# Fitting a minibinder to the protein component of ribonuclease P

The protein component of ribonuclease P from Synergistota poses a mixed chemical problem. Its surface is rich in arginine and lysine, yet the site also holds aromatic rings, acidic side chains and exposed backbone. A binder must cover the greasy patches while compensating any polar group it takes away from water.

The binding effects and structures described here all come from computation, with none measured.

Target sequence: MAPHFGFPRTSRLLHGWQFDLVFRTGRRVQGELVRLLFLDAPDGTTRIGMAVGKKQGKSFRRNRGRRLLREGVRRVVPWLRPGLWFVLTLRSAGLEAGGVEVYEDLARLLRARGFLSEDFPGVDWTPWEEKGP

Starting minibinder, 93 residues: DDDESFKELERLRNSPENQKYVALFQPFLELMGELFRLIAKKIRETAKSPADAERRIREVQDKFDEIIKEFHNLLAGTSIASLFPFEVEEDDQ

The predicted pose of the binder on its target:
Amino acid sequence: MAPHFGFPRTSRLLHGWQFDLVFRTGRRVQGELVRLLFLDAPDGTTRIGMAVGKKQGKSFRRNRGRRLLREGVRRVVPWLRPGLWFVLTLRSAGLEAGGVEVYEDLARLLRARGFLSEDFPGVDWTPWEEKGP
Amino acid sequence: DDDESFKELERLRNSPENQKYVALFQPFLELMGELFRLIAKKIRETAKSPADAERRIREVQDKFDEIIKEFHNLLAGTSIASLFPFEVEEDDQ
């Protein structure tokens, strides 16, 4: 049974103006499956939000994309470096991938940019099992 | 596809007919971010508890979101309104 990883409201980017700011003024990096936008958090509080492109398919595919992002995000939130707002999106290849692959790409991208604390347990999925849709 | 969504965002941002609005809206959002920073700092300095601070900060975020929603409503049917080709998870729905 996978450990419980919360995604508390204080770690979420949940307001439209925040998404507008990150999308329009933030920096962008991408992995094979995910794309990450970010900027210095105006309020110093690290927050991460999730976005799905309106052209990524029908409602079912977009909902699956949101679930893939959410499952990956909650497994990295405890180790995110302070002081940043992030927005995470899936690339088209990410919609075709499983949750483990999406999580691993996200974790590698975050680590490569120095956005994870040194005590992050790694990109190994073996302590957890992904619940499928 | 989200590659098409990012291409659309870039096309709209770089479009000559949008240049005036983009030139105004981006600095406006940056100023909102700076204002939020100052307000959040003051709230944290004066709050009775961390829970009180979080509640008051959320109220400010809600007010900021009302401003942005009204801005987008007034721009509905323009190319500026379509500059955001993504669906996001929002708290106030």

The binder has three helices and a long tail loop. Each design applies its swaps to the running best, initially this starting sequence. Residues belong to the binder unless marked as the target's.

## Design 1

Swapping E to I at position 4, R to F at 13, L to D at 29 and F to V at 86 is predicted to make the binder inferior to the running best.

Beforehand, L29 in helix 2 rests against target D20, L21 and R24, while F86 in the tail covers target F23, A51, V52, G53 and T89. Aspartate could repel target D20, and valine could leave a gap. The variant cannot be placed reliably, however, and no swap can be blamed individually.

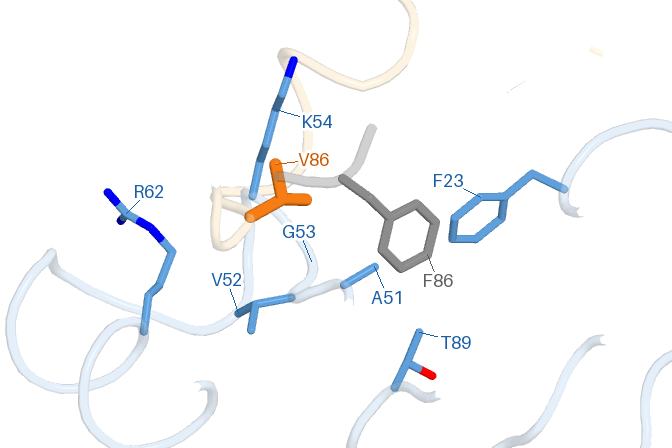
F to V at position 86, overlaid on the earlier pose near target F23, A51 and T89, with the old side chain gray, the new one orange and target residues blue. Each close-up shows one of several predicted models, with close polar atoms joined by dashes; the description keeps to bonds found in a majority of the models.

## Design 2

Following a swap of P to W at position 85, the binder is expected to hold the target far less tightly.

P85 makes a main-chain hydrogen bond with the backbone of target K54, whereas the variant has no dependable binding geometry. Proline may hold the tail in a useful shape, or tryptophan may be too bulky here.

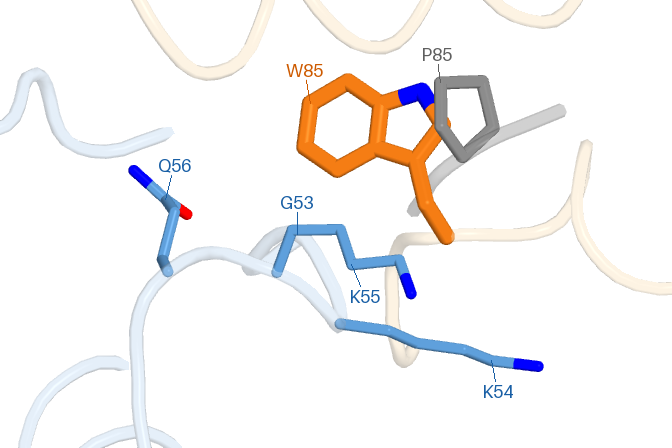
P to W at position 85, beside target G53, K54, K55 and Q56.

## Design 3

With D to S at position 2, L to P at 29, D to L at 62 and E to L at 87, affinity is estimated to be lower than that of the running best.

Originally, D2 pairs with target R35, D62 hydrogen-bonds to target H15, and E87 pairs with target R62 and R66. Those acids disappear, and proline may also distort helix 2. No trustworthy pose emerges to distinguish these explanations.

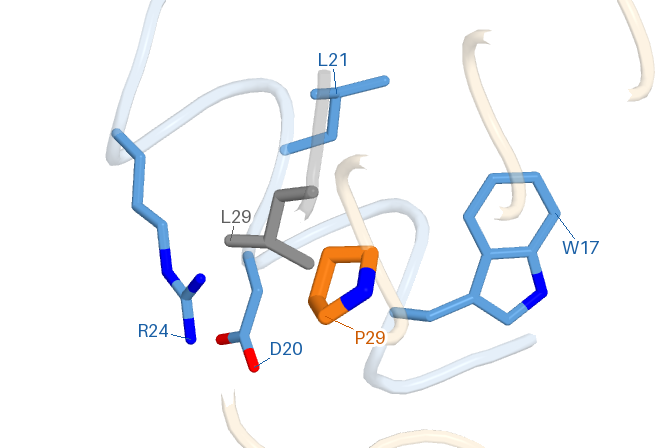
L to P at position 29, near target W17, D20, L21 and R24.

## Design 4

After D to S at position 3 and E to H at 4, predicted binding remains comparable, and the swaps are not kept.

S3 gives up the salt bridge to target R35, and H4 loses a glancing contact with target K55. The bridge from E8 to target K55 also goes. Such charge pairs may contribute little because water competes for them.

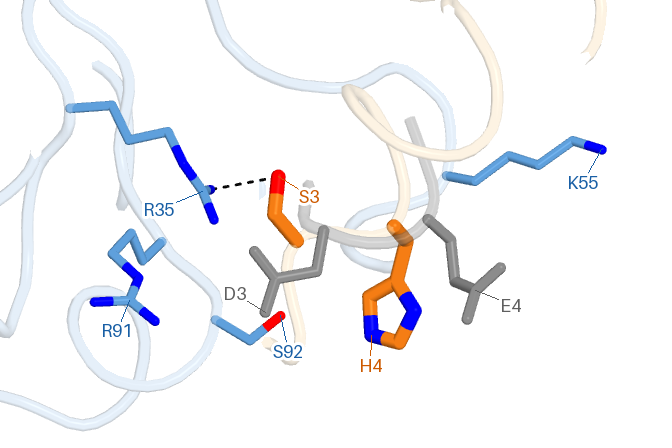
D to S at position 3 and E to H at 4, with target R35, K55, R91 and S92.

## Design 5

The prediction is that D to E at position 2 with V to E at 88 weakens binding.

Besides pairing with target R35, D2 hydrogen-bonds to the backbone of target R91 and S92. V88 lies against target F19 and A51. A charge could be costly on that patch while the tail sits this way, but the variant's placement is uncertain and either swap may contribute.

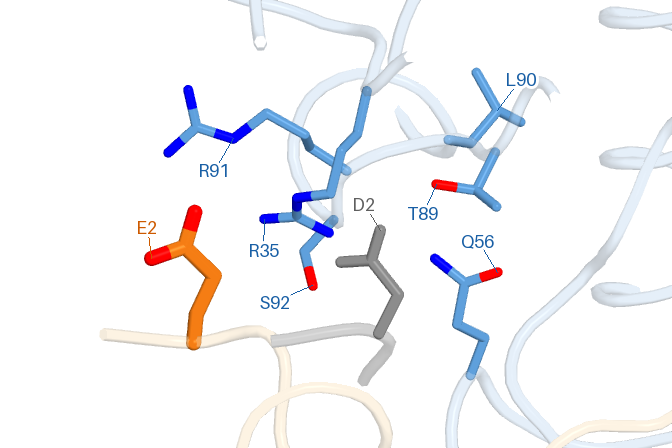
D to E at position 2, overlaid on the earlier pose near target R35, R91 and S92.

## Design 6

For E to F at position 8, H to R at 72, E to A at 87 and E to D at 90, the computed effect on affinity is detrimental.

In the running best, E8 pairs with target K55, H72 hydrogen-bonds to target D20, E87 engages target R62 and R66, and E90 grazes target L14. Disturbing these together may add up, though the variant yields no reliable structure to inspect.

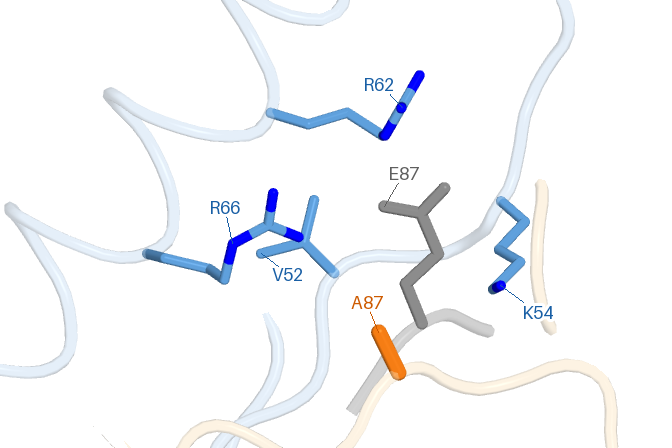
E to A at position 87, with target V52, K54, R62 and R66.

## Design 7

Swapping E to R at position 87 is predicted to leave the binder on par with the running best, which stays unchanged.

Arginine forfeits the salt bridges and puts positive charge near target R62. It still leans on target K54 and keeps the backbone hydrogen bond to target V52. Tolerance of a charge reversal suggests that the main chain matters more here than the charge.

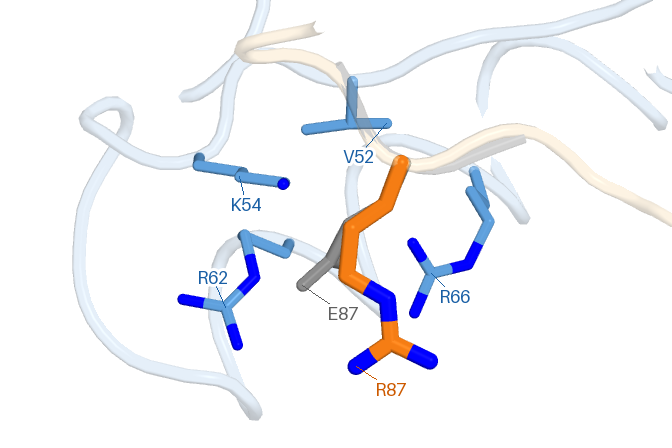
E to R at position 87, with target V52, K54, R62 and R66.

## Design 8

Following D to Q at position 1, the binder is expected to bind about as tightly as before, and D1 stays.

Either residue only brushes target S92, so this chain end probably has little to gain or lose.

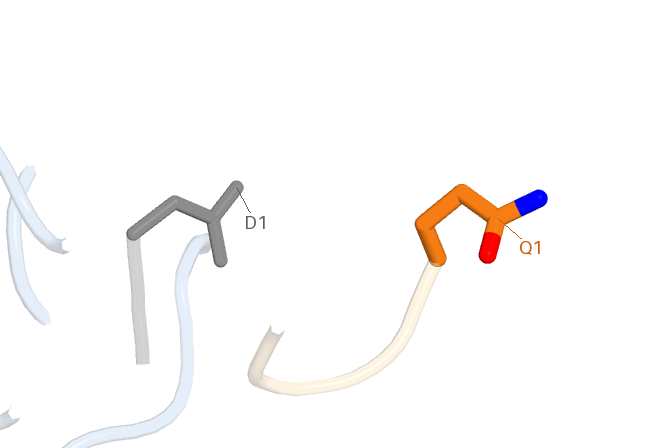
D to Q at position 1, with the old binder overlaid on the new pose and no target residue close enough to draw.

## Design 9

With F to V at position 6, M to E at 32, R to Y at 44 and E to Y at 89, estimated affinity is far lower than that of the running best.

F6 had covered target F23, R28, R35 and L37, and M32 had skimmed target W17. R44 had paired with target D43, and E89 with target R12 and R70. Losing packing and charge pairs across such distant regions plausibly explains the drop, but no credible pose is available to confirm it.

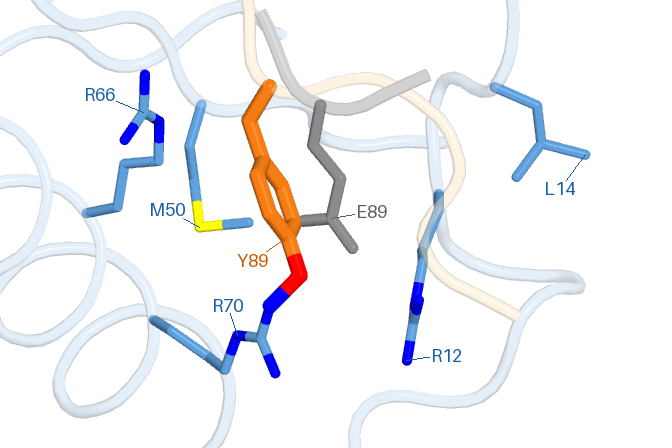
E to Y at position 89, near target R12, M50 and R70.

## Design 10

After D to E at position 65, predicted binding improves greatly. This design becomes the running best.

In helix 3, D65 had touched target H15 and W17 and hydrogen-bonded to the backbone of target G16 and W17. Glutamate, one methylene longer, stays on target W17 but loses those bonds and approaches the like-charged target D43.

These local changes hardly explain the gain, which may instead come from an accompanying shift of the whole binder. D3 now reaches target Q56, and S5 meets target G53 and bonds to the backbone of target K54. Meanwhile, F6 leaves target F23 and L37, and F25 leaves target R24.

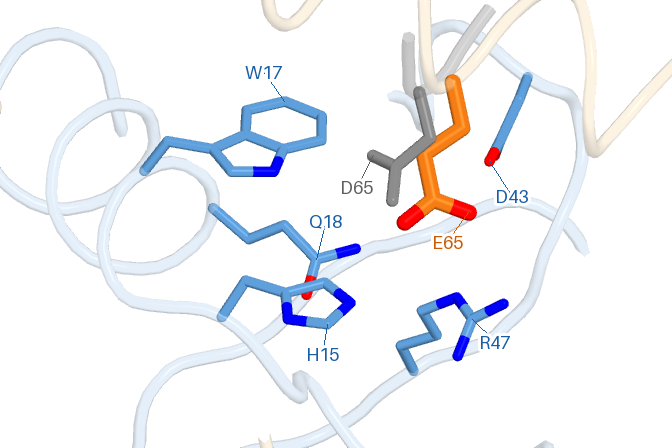
D to E at position 65, with the old binder overlaid on the new pose near target H15, W17, D43 and R47.

## Design 11

Swapping Y to F at position 21 and F to Y at 86 is predicted to make the binder superior to the running best. Both swaps are carried forward.

One ring loses a hydroxyl and the other gains one, yet each keeps its neighbours: target L21, R24 and T25 for position 21, and the patch around target F23 and A51 for 86. Elsewhere, E10 gains a salt bridge to target R28, and F84 loses its backbone bond to target K54. The contacts do not reveal which swap helps.

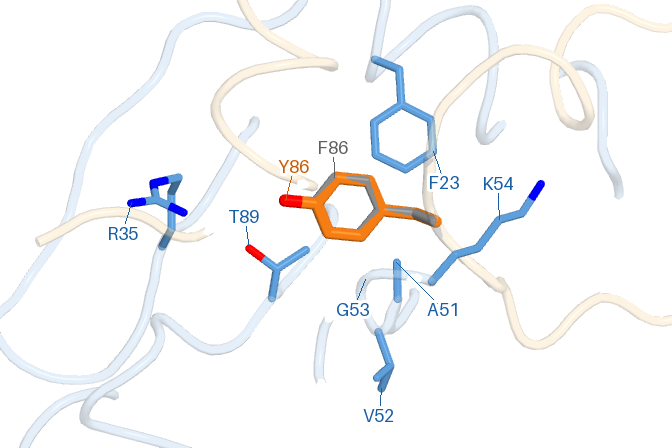
F to Y at position 86, among target F23, A51, V52, G53 and T89.

## Design 12

Following F to Q at position 25 and E to D at 87, the binder is expected to bind about as tightly as the running best. Neither swap is kept.

Glutamine rests on target L21 as the ring did. The shorter acid still pairs with target R62 and R66 and preserves the backbone bond to target V52, which probably explains the tolerance.

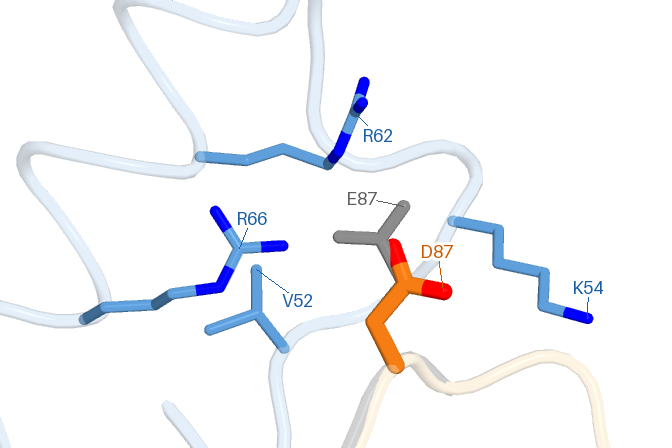
E to D at position 87, with target V52, K54, R62 and R66.

## Design 13

With D to T at position 2 and E to L at 10, affinity is estimated to be close to that of the running best, which stands.

In this pose, either residue at position 2 merely grazes target S92. L10 loses the bridge to target R28, while the backbones of A81 and D91 gain bonds to target D20 and H15, respectively. The bridge may be dispensable, or these gains may offset it.

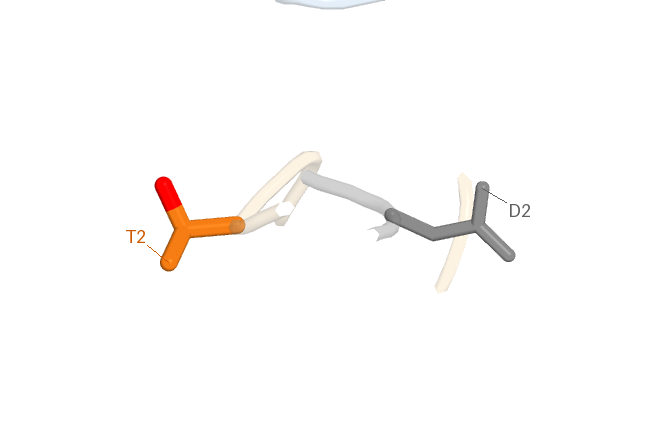
D to T at position 2, with the old binder overlaid on the new pose and no target residue close enough to draw.

## Design 14

After I to F at position 80, modelled binding remains comparable, so I80 stays.

Isoleucine touches target D20 and R24, whereas the ring keeps only the arginine contact. F84 regains its backbone bond to target K54, making this look like an even trade.

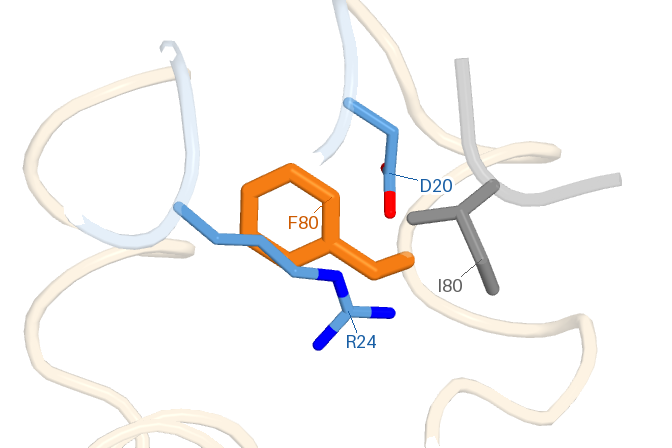
I to F at position 80, with the old binder overlaid on the new pose beside target D20 and R24.

## Design 15

The prediction is that K to I at position 69 with E to V at 89 weakens binding.

Position 69 stays against target W17. V89 keeps the backbone bond to target M50 and adds packing on target A51, but can only touch target R70, where glutamate formed a salt bridge. E90 gains a backbone bond to that arginine, and E87 slips off target R62. The lost charge pair is a plausible cause, though the swap at 69 may contribute.

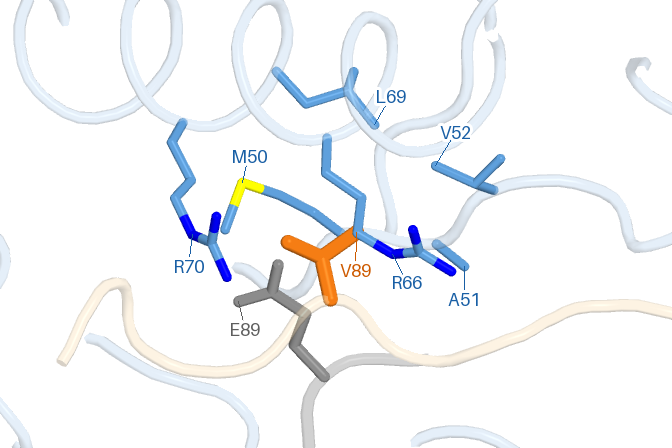
E to V at position 89, near target M50, A51, R66 and R70.

## Design 16

For E to W at position 8 and F to Y at 21, the expected effect on affinity is detrimental.

Tryptophan gives up the bridge to target K55 and finds no lasting partner, while Y21 keeps the same neighbours. E10 also parts from target R28, and F84 from target R24. Designs 4 and 13 each tolerate losing one of those bridges, so neither loss alone is a convincing explanation.

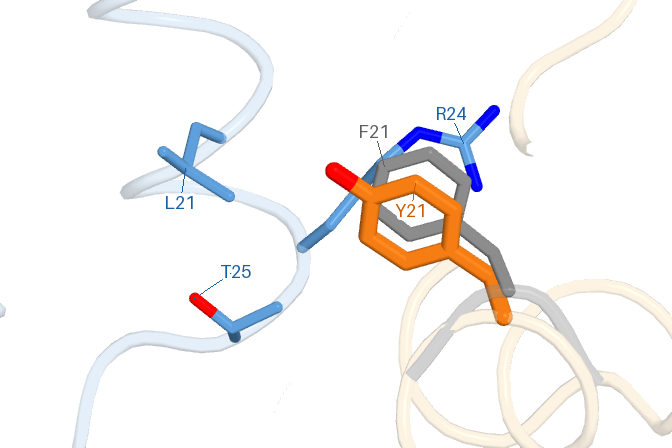
F to Y at position 21, with target L21, R24 and T25.

## Design 17

Swapping D to V at position 92 is predicted to leave the binder on par with the running best, and D92 stays.

Aspartate only skims target L14, H15 and G16, and valine makes no persistent contact. This end of the tail appears peripheral.

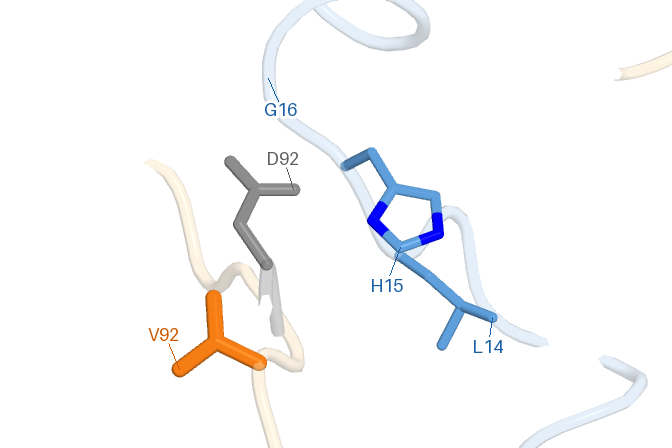
D to V at position 92, near target L14, H15 and G16.

## Design 18

Following F to Y at position 21, F to M at 25, I to F at 80 and V to E at 88, the binder is expected to bind more tightly. It becomes the running best.

The pose shifts again. Y21 leaves target L21 but keeps target R24 and T25, and position 25 moves from target L21 to T25. F80 now lies on target F23 and R24, with its backbone bonded to target D20. Whereas V88 sat on target F19 and F23, E88 only brushes target L14.

Q61, T78 and S79 gain contacts with target D43, R24 and D20, respectively. P85 loses its bond to target K54, and Y86 leaves target F23. The tail's movement may let E88 avoid burial, which could explain the contrast with design 5, but the credit belongs to the swaps as a group.

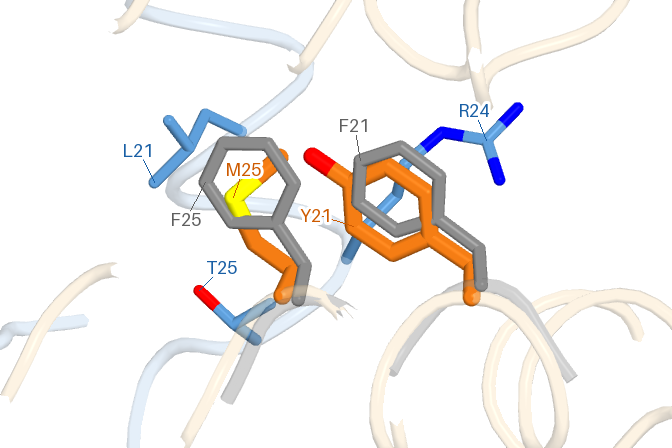
F to Y at position 21 and F to M at 25, with target L21, R24 and T25.

## What this target wants from a binder

Design 18 is the overall best, with predicted binding far better than the start. Its net changes are M25, E65, F80, Y86 and E88, since position 21 returns to tyrosine.

Final sequence: DDDESFKELERLRNSPENQKYVALMQPFLELMGELFRLIAKKIRETAKSPADAERRIREVQDKFEEIIKEFHNLLAGTSFASLFPYEEEEDDQ

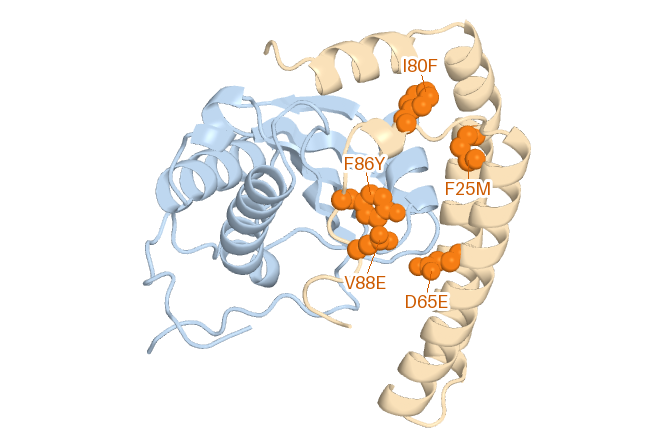
The final complex, with the target pale blue, the binder pale orange and side chains that differ from the start as orange spheres.

The predictions favor a tail that combines backbone pairing with aromatic cover. In the final model, L83, P85 and E87 bond to the main chain of target K54, V52 and M50, respectively. The rings of F80, F84 and Y86 spread over the surface around target F19 and F23. An acid near target R70 also seems useful, a role filled first by E89 and finally by E87.

On the helices, the clearest preference is glutamate over aspartate at 65, where it ultimately touches target W17 and pairs with target R47. I68, K69 and H72 also surround that tryptophan, and H72 hydrogen-bonds to target D20. An aromatic ring at 6 and leucine at 29 look worth preserving, although their replacements appear only alongside other swaps.

The predictions argue against tryptophan at 85 and, less directly, against shrinking the rings at 6 and 86 or putting aspartate or proline at 29. The outermost residues and several salt bridges tolerate change. Because the pose can move, each side chain is best judged against the neighbours it has in the current model.